User: The target is [ribosomal protein bS18]-alanine N-acetyltransferase: MNTISILSTTDLPAAWQIEQRAHAFPWSEKTFFGNQGERYLNLKLTADDRMAAFAITQVVLDEATLFNIAVDPDFQRRGLGRMLLEHLIDELETRGVVTLWLEVRASNAAAIALYESLGFNEATIRRNYYPTAQGHEDAIIMALPISM

The starting minibinder is: SEIQEAFQKLVDAIIKGSEDNRDEIEEAFEELAEKLKEEDPELAEEVSELFEEFPKQAGEHGFIIFERIARRLSGYKGLEDEVELFREEVFENR

Structure prediction before any mutation:
């Protein structure tokens, strides 16, 4: 059974493990534990009593930015990332947010396809933003207009 | 103008893109906000609220905060061309 709820500070150690397992270039521990607080809408997805995914989102003014999303490798390819994002978008709409922003590696074709299927559009590109084993790659900045 | 000069200083600091120049970015923004406050205090407050999150986002996601600030500034007369050039040079020049 899948449930989505607020990612609390007591949930952070479990989410930190997912971060390290899911991303080739995870956030530093300081950054991960510091992206919490009053302006955040942080969500977790629990599958069968185990945290399977999380999303870190900040809301400022009438816009939001999805800073990080991860699905535990043991739970991938089950549509849980889409499920979490659909829930996030619905919650942001209820709060009157009109735009959701994100950044994604240009090489991450699967994530880009998912975001496009949800209605995100490419807004701009940041050259050589993300590290790779050989240097840096571009970031694509995408935006989702949220219907009123 | 003084606002145009302050914005250009901020853009130059952002383009350097170093974690070690955070103080330079903060100083440039404070100058811009101070000068903007006299002419459009609501806009100055909005961009200041967005910038408050910059130190928390520096390194990994601080860049998107500046895109959001640039969008707010794109409607301010006297900066339209500078904001457009900044976006073309930093975000859209591919």
């Amino acid at each position: 059974m899948n449930t989505i709820s607020i990612l609390s500070t007591t949930d952070l150690p479990a989410a930190w493990q997912i971060e390290q397992r899911a991303h080739a270039f995870p956030w530093s521990e300081k950054t991960f534990f510091g992206n919490q607080g009053e302006r955040y809408l942080n969500l977790k997805l629990t599958a069968d009593d185990r945290m399977a995914a999380f999303a870190i989102t900040q809301v400022v003014l009438d816009e939001a930015t999805l800073f990080n999303i991860a699905v535990d490798p043991d739970f991938q390819r089950r549509g849980l990332g889409r499920m979490l994002l659909e829930h996030l978008i619905d919650e942001l709409e209820t709060r009157g947010v009109v735009t959701l922003w994100l950044e994604v590696r240009a090489s991450n074709a699967a994530a880009i396809a998912l975001y496009e299927s949800l209605g995100f559009n490419e807004a701009t590109i940041r050259r050589n933003y993300y590290p790779t084993a050989q240097g840096h790659e571009d970031a694509i900045i995408m935006a989702l207009p949220i219907s009123m | 103008s003084e606002i145009q000069e302050a914005f250009q200083k901020l853009v130059d600091a952002i383009i350097k893109g170093s974690e070690d120049n955070r103080d330079e970015i903060e100083e440039a923004f404070e100058e811009l906000a101070e000068k903007l406050k006299e002419e459009d205090p609501e806009l100055a407050e909005e961009v200041s609220e967005l910038f408050e999150e910059f130190p928390k986002q520096a390194g990994e996601h601080g860049f998107i905060i500046f895109e959001r600030i640039a969008r707010r500034l794109s409607g301010y007369k006297g900066l339209e061309d500078e904001v457009e050039l900044f976006r073309e040079e930093v975000f859209e020049n591919r």

Reply: None of these binders has been made or tested; their structures and binding outcomes are predictions.

User: Does the L50F, R94V variant lose predicted affinity for the target?

Reply: Yes, predicted affinity is lost. Binder position 50 lies in helix 3 and 94 in the terminal loop. Neither design can be placed reliably on the target, so contacts cannot explain the loss. The start remains the incumbent, the best design so far.

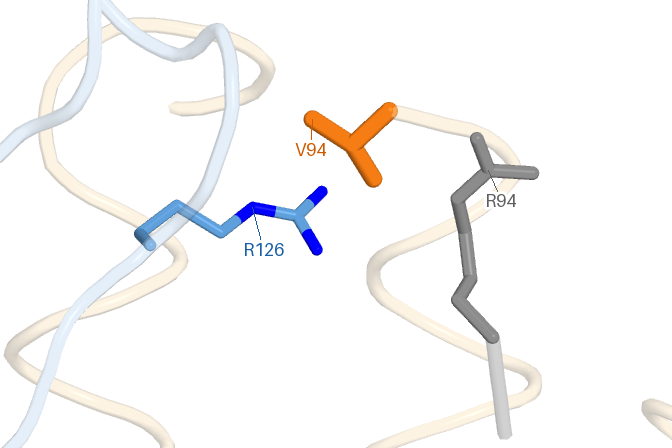
R94V near target R126, with the old binder laid onto the new pose, the old side chain gray, the new one orange and the target blue. The close-ups each come from a single predicted structure, whose polar contacts are dashed; the description keeps to bonds found in a majority of the models.

User: Does the L50D, E92Y variant hold the target more tightly in the model?

Reply: Seemingly not; its modelled grip loosens. These substitutions in helices 3 and 4 leave the binding mode uncertain, with no dependable contacts to interpret. Both are dropped.

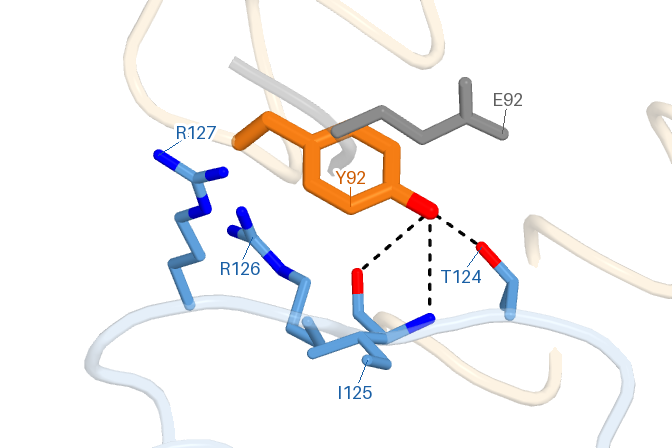
E92Y near target T124, I125, R126 and R127, with the old binder laid onto the new pose.

User: Is it correct to say that R68I outperforms the incumbent in predicted binding?

Reply: Correct; it is predicted to bind better and becomes the incumbent. The binder now has a credible pose, with I68 in helix 3 resting against target E63 and W101. A compact hydrophobic side chain probably suits the tryptophan ring better than a long, charged arginine.

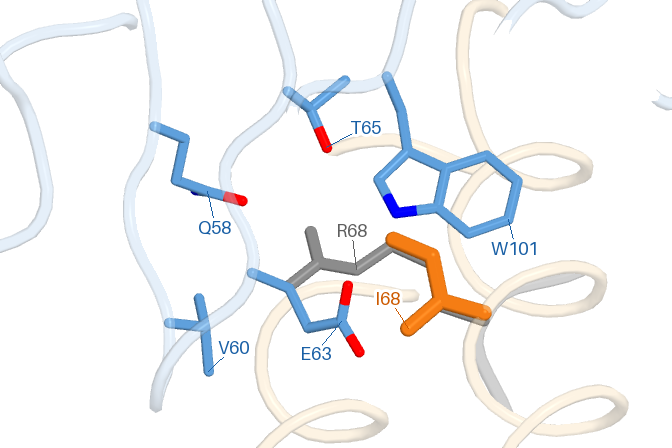
R68I among target Q58, V60, E63, T65 and W101.

User: Rank E67R against the incumbent: which is expected to bind more strongly?

Reply: The incumbent, by a large predicted margin, so it stays. Binder E67 in helix 3 lies against target W101, and with arginine there the complex loses its well-defined pose. Together with the preceding trial, this suggests that the surface around target W101 accommodates arginine poorly at binder positions 67 and 68.

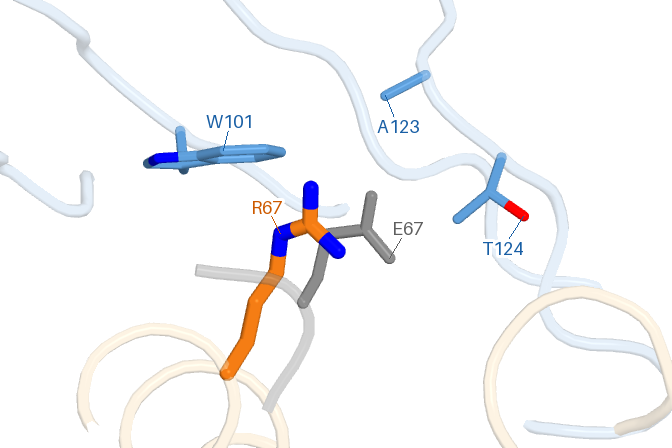
E67R beside target W101, A123 and T124.

User: What's the verdict on G62F, F63D and E92V?

Reply: Unfavourable, with weaker predicted binding, so none is kept. In binder helix 3, F62 loses glycine's faint contact with target Y129. Binder D63 still meets target R126 but brings a negative charge close to target E103. In helix 4, binder V92 gains a backbone hydrogen bond to target I125 and contact with R127, while contacts with target Q58, W27 and E63 disappear elsewhere. Charge repulsion may contribute, but the three substitutions cannot be separated here.

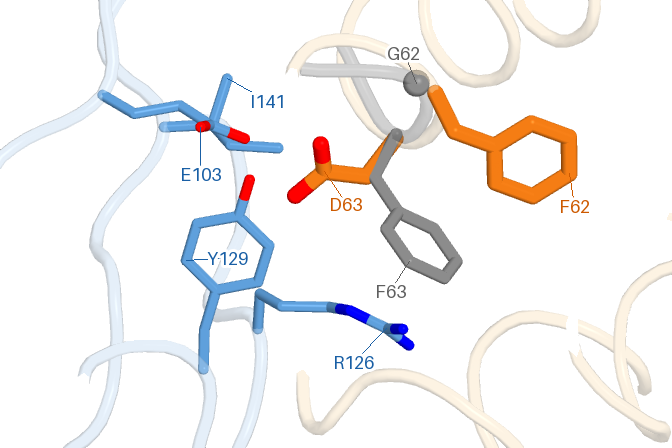
F63D and G62F near target E103, R126, Y129 and I141.

User: True or false: E67F with G75R weakens predicted binding.

Reply: False, predicted binding strengthens, and both helix 3 substitutions carry forward. Binder F67 keeps the contact with target W101 and adds T124, whereas binder R75 makes no lasting contact. Elsewhere, binder F91 reaches target R126, and binder E60 loses its hydrogen bond to target T31. An aromatic ring beside tryptophan is a plausible source of the gain, although E67F is not tried alone.

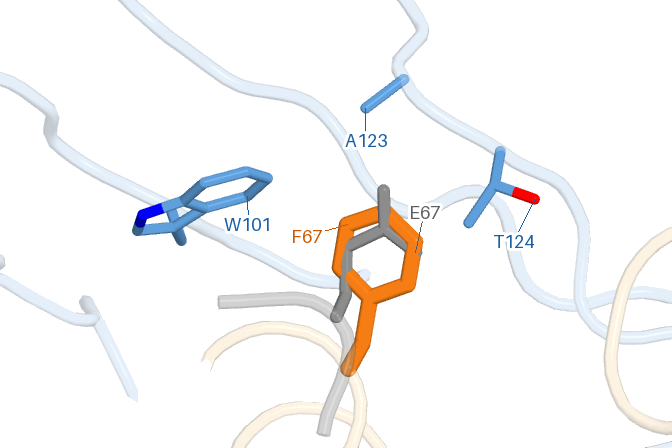
E67F beside target W101, A123 and T124.

User: Does the D12E, E49V, R71N variant lose computed affinity?

Reply: No, it gains computed affinity and becomes the incumbent. Binder position 12, in helix 1, stays off the interface. In helix 3, E49V gives up a salt bridge to target R39 and contact with V60, keeping only L61, while R71N reduces packing against target W101 to a light touch. Binder F63 gains target I141 as binder F91 loses it, and hydrogen bonds to target W27 vanish. Valine is a reasonable partner for leucine, but with so much lost, the contacts do not readily explain the improvement.

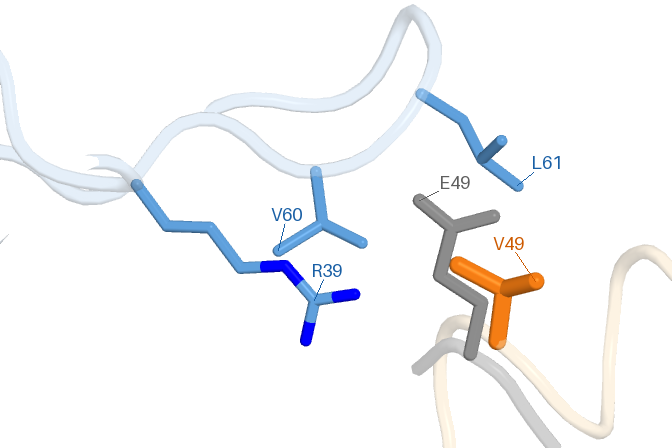
E49V near target R39, V60 and L61.

User: Does the E60P variant hold on more tightly in the prediction?

Reply: Seemingly not; its predicted grip loosens, and the incumbent stands. Binder E60 contacts target T31 and makes a backbone hydrogen bond to target Y129, whereas proline only grazes that tyrosine. Proline lacks the amide hydrogen that helices rely on, so it may distort helix 3 in the middle of the binding surface.

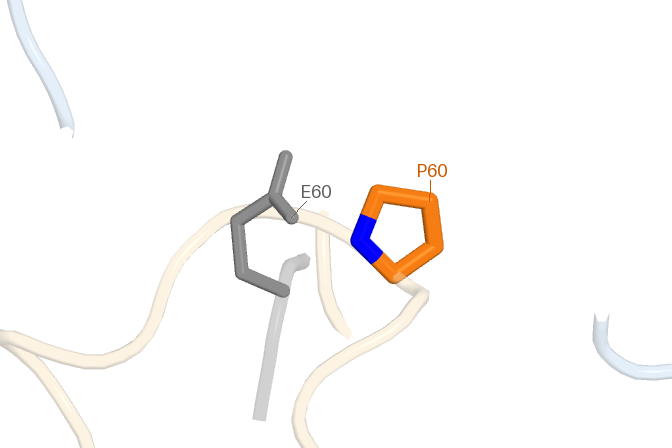
E60P, with the old binder laid onto the new pose and no target residue close enough to draw.

User: Is it correct that E52L with F91N outperforms the incumbent in modelled binding?

Reply: Incorrect; the pair underperforms in the model and is discarded. In binder helix 3, leucine cannot reproduce the salt bridge from E52 to target R39. In helix 4, binder F91 packs against target T124 and I125, which asparagine merely brushes. The hydrogen bond from binder Q57 to target N35 also goes, as does binder E60's contact with target T31. Either substitution could be responsible.

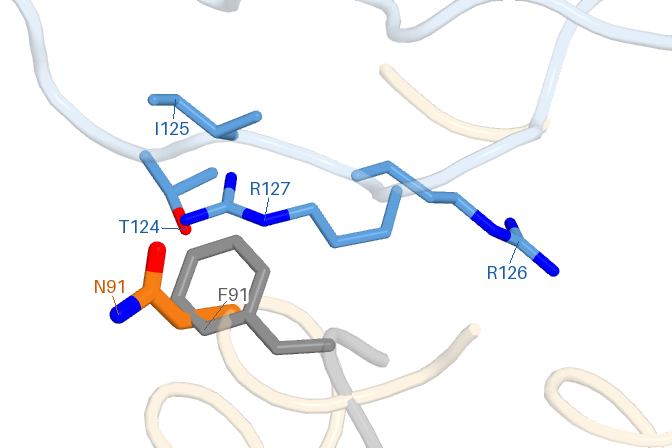
F91N beside target T124, I125, R126 and R127.

User: Rank E53K with F63D against the incumbent: which has stronger predicted binding?

Reply: The incumbent is predicted to bind far more strongly and is retained. Binder E53, in helix 3, forms a salt bridge with target R39 and a hydrogen bond with Q58. Lysine makes backbone hydrogen bonds to both but cannot pair with arginine's charge. Binder D63 gains a salt bridge to target R126 while losing I141. The pose shifts, bringing binder F54 and P55 onto the target but breaking binder E52's salt bridge and Q57's hydrogen bonds to target N35 and Y40. Charge reversal beside target R39 probably adds to any cost of F63D.

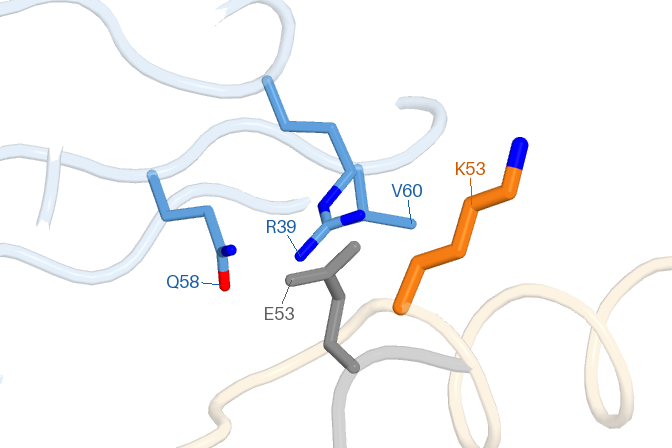
E53K near target R39, Q58 and V60.

User: What's the verdict on Q57M, I64L and F67L?

Reply: Unfavourable: computed binding weakens, and all three helix 3 substitutions are dropped. Binder M57 still touches the target's F67 but lacks the amide that hydrogen-bonds to target N35 and Y40. Binder L64 loses target L102, and binder L67 loses target A123 and T124. Each gives something up, suggesting that shape and polar groups matter alongside hydrophobicity, though their individual costs are unknown.

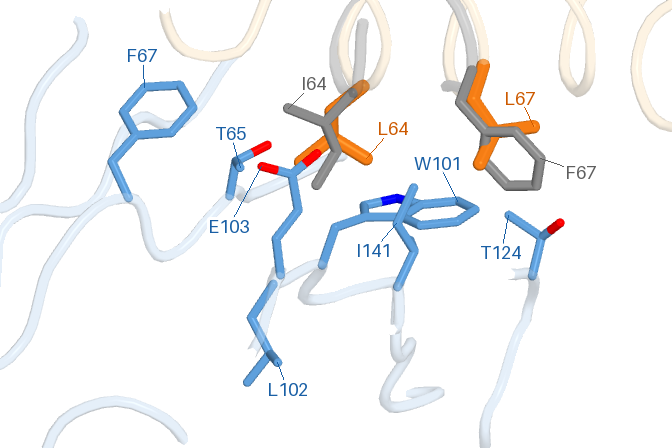
I64L and F67L among target T65, W101, L102, T124 and I141.

User: True or false: A13L with F91D makes a weaker binder in the model.

Reply: False, it is modelled as a stronger binder and takes over as incumbent. Binder position 13, in helix 1, has no persistent target contact before or after. Binder D91 trades phenylalanine's packing against target T124 and I125 for a salt bridge with R127. That charge pairing, unavailable to the earlier asparagine, may explain the gain, but A13L could also contribute through the binder's own fold.

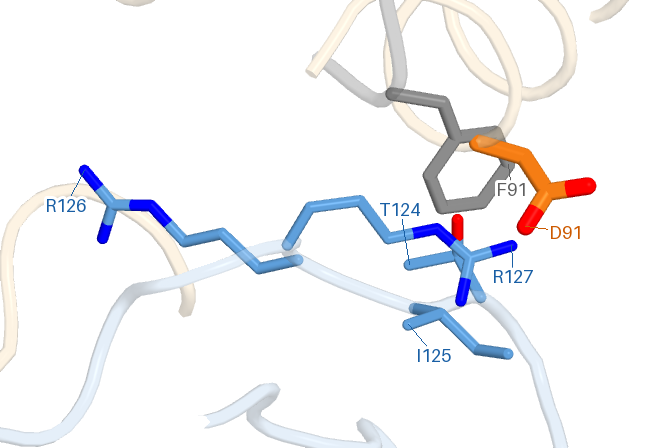
F91D beside target T124, I125, R126 and R127.

User: Does the E53Q, F54Y variant lose predicted affinity?

Reply: Yes, predicted affinity falls, so neither is kept. Binder Q53 preserves the hydrogen bond to target Q58 but loses the salt bridge to R39. Its helix 3 neighbour at 54 makes no stable target contact with either ring. Binder Q57 also loses target N35 and F67. As with E53K, removing the negative charge is a likely cause, though again it is not isolated.

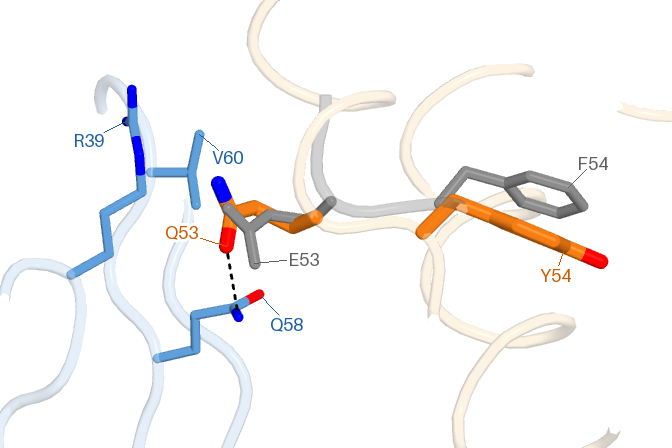
E53Q and F54Y near target R39, Q58 and V60.

User: Is the F63H variant expected to hold the target more tightly?

Reply: Seemingly not; its computed grip loosens, and binder F63 stays. Phenylalanine lies against target R126 and I141. Histidine hydrogen-bonds to target E103 and R126 and reaches Y129, but leaves I141. The new polar contacts apparently do not repay the lost hydrophobic packing, perhaps because polar groups must shed water to form them.

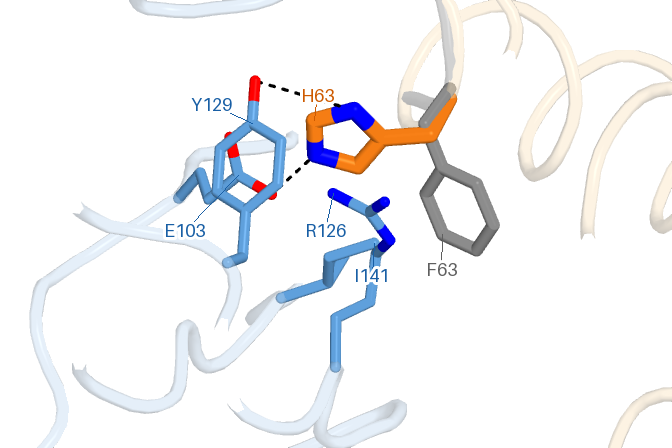
F63H among target E103, R126, Y129 and I141.

User: Is it correct to say that E60P with D91F outperforms the incumbent in predicted binding?

Reply: Incorrect; it is predicted to underperform and is set aside. Binder F91 forfeits the salt bridge to target R127 and only skims that region. Binder P60 retains the backbone hydrogen bond to target Y129 this time, so proline need not break that bond. Helix strain and the missing charge pair are both plausible costs.

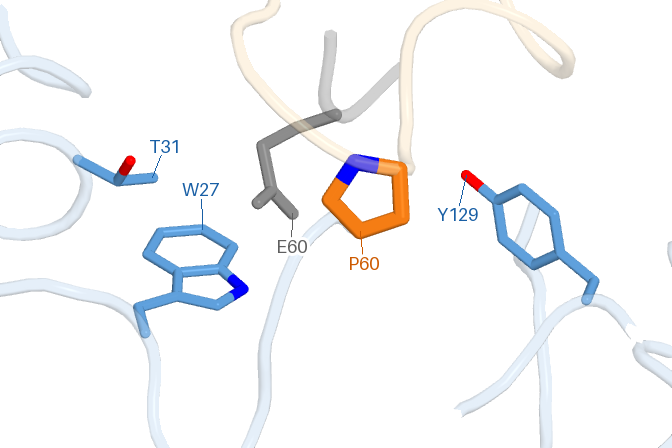
E60P near target W27, T31 and Y129.

User: Rank R87I with D91F against the incumbent: which binds more strongly in the model?

Reply: The incumbent has the stronger modelled binding and remains. Binder position 87, in helix 4, hardly reaches target T124 with either side chain. Binder F91 recovers its packing against target T124 and I125 but sacrifices the R127 salt bridge. This again points toward aspartate at 91, although R87I may carry its own penalty.

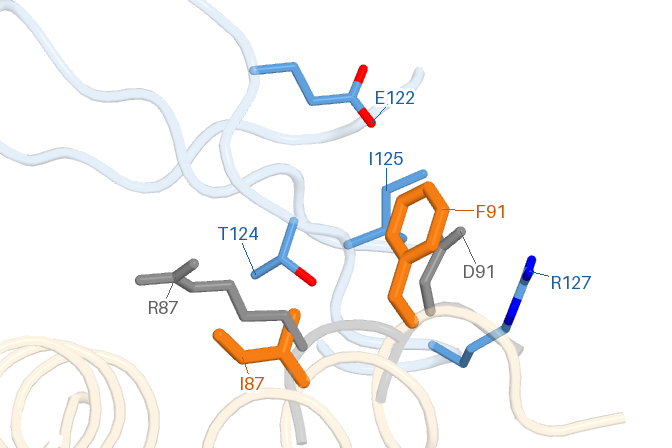
D91F and R87I near target E122, T124, I125 and R127.

User: What's the verdict on F63D alone?

Reply: Unfavourable, with weaker predicted binding, so the incumbent is unchanged. Binder D63 forms a salt bridge with target R126 but loses I141. Binder F67 also loses target W101 and A123, and binder Q57 loses target N35. Like histidine, aspartate suggests that this position needs hydrophobic bulk more than an added polar interaction.

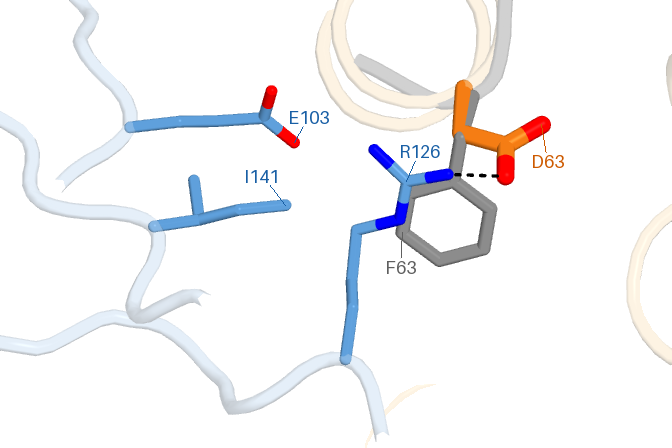
F63D beside target E103, R126 and I141.

User: Which design is best overall, and what does this target want from a binder?

Reply: The best carries D12E, A13L, E49V, E67F, R68I, R71N, G75R and F91D, and is predicted to bind far better than the start: SEIQEAFQKLVELIIKGSEDNRDEIEEAFEELAEKLKEEDPELAEEVSVLFEEFPKQAGEHGFIIFFIIANRLSRYKGLEDEVELFREEVDENR

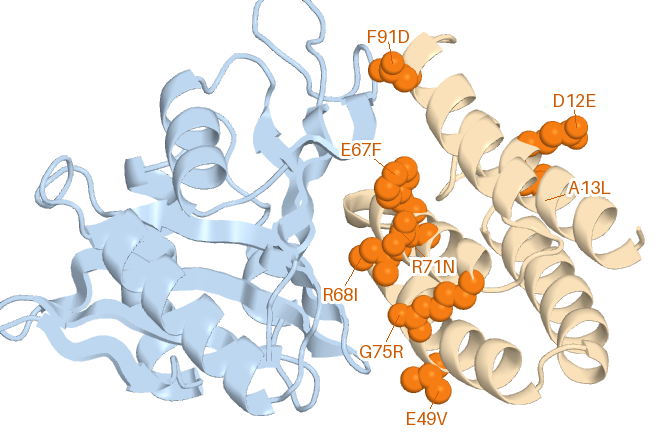
The final complex, with the target pale blue, the binder pale orange and side chains that differ from the start as orange spheres.

The predictions favour an interface carried by binder helix 3, with hydrophobic F63, I64, F67 and I68 covering the target surface around W101 and I141. Single substitutions support isoleucine at 68 and phenylalanine at 63 most directly. Binder V49 and L50 add packing against target L61, and binder H61 meets target W27.

Around that core, they favour complementary polar groups: binder glutamates at 52 and 53 for target R39, glutamine at 57 for target N35 and Y40, and aspartate at 91 for target R127, though these preferences come from combined substitutions. Binder R72 also pairs with target D62 and E63, and binder R94 hydrogen-bonds to the backbone of target I125.

In the binder, the predictions argue against arginine at 67 or 68, proline at 60, aspartate or histidine at 63, and probably any loss of the negative charge at 53.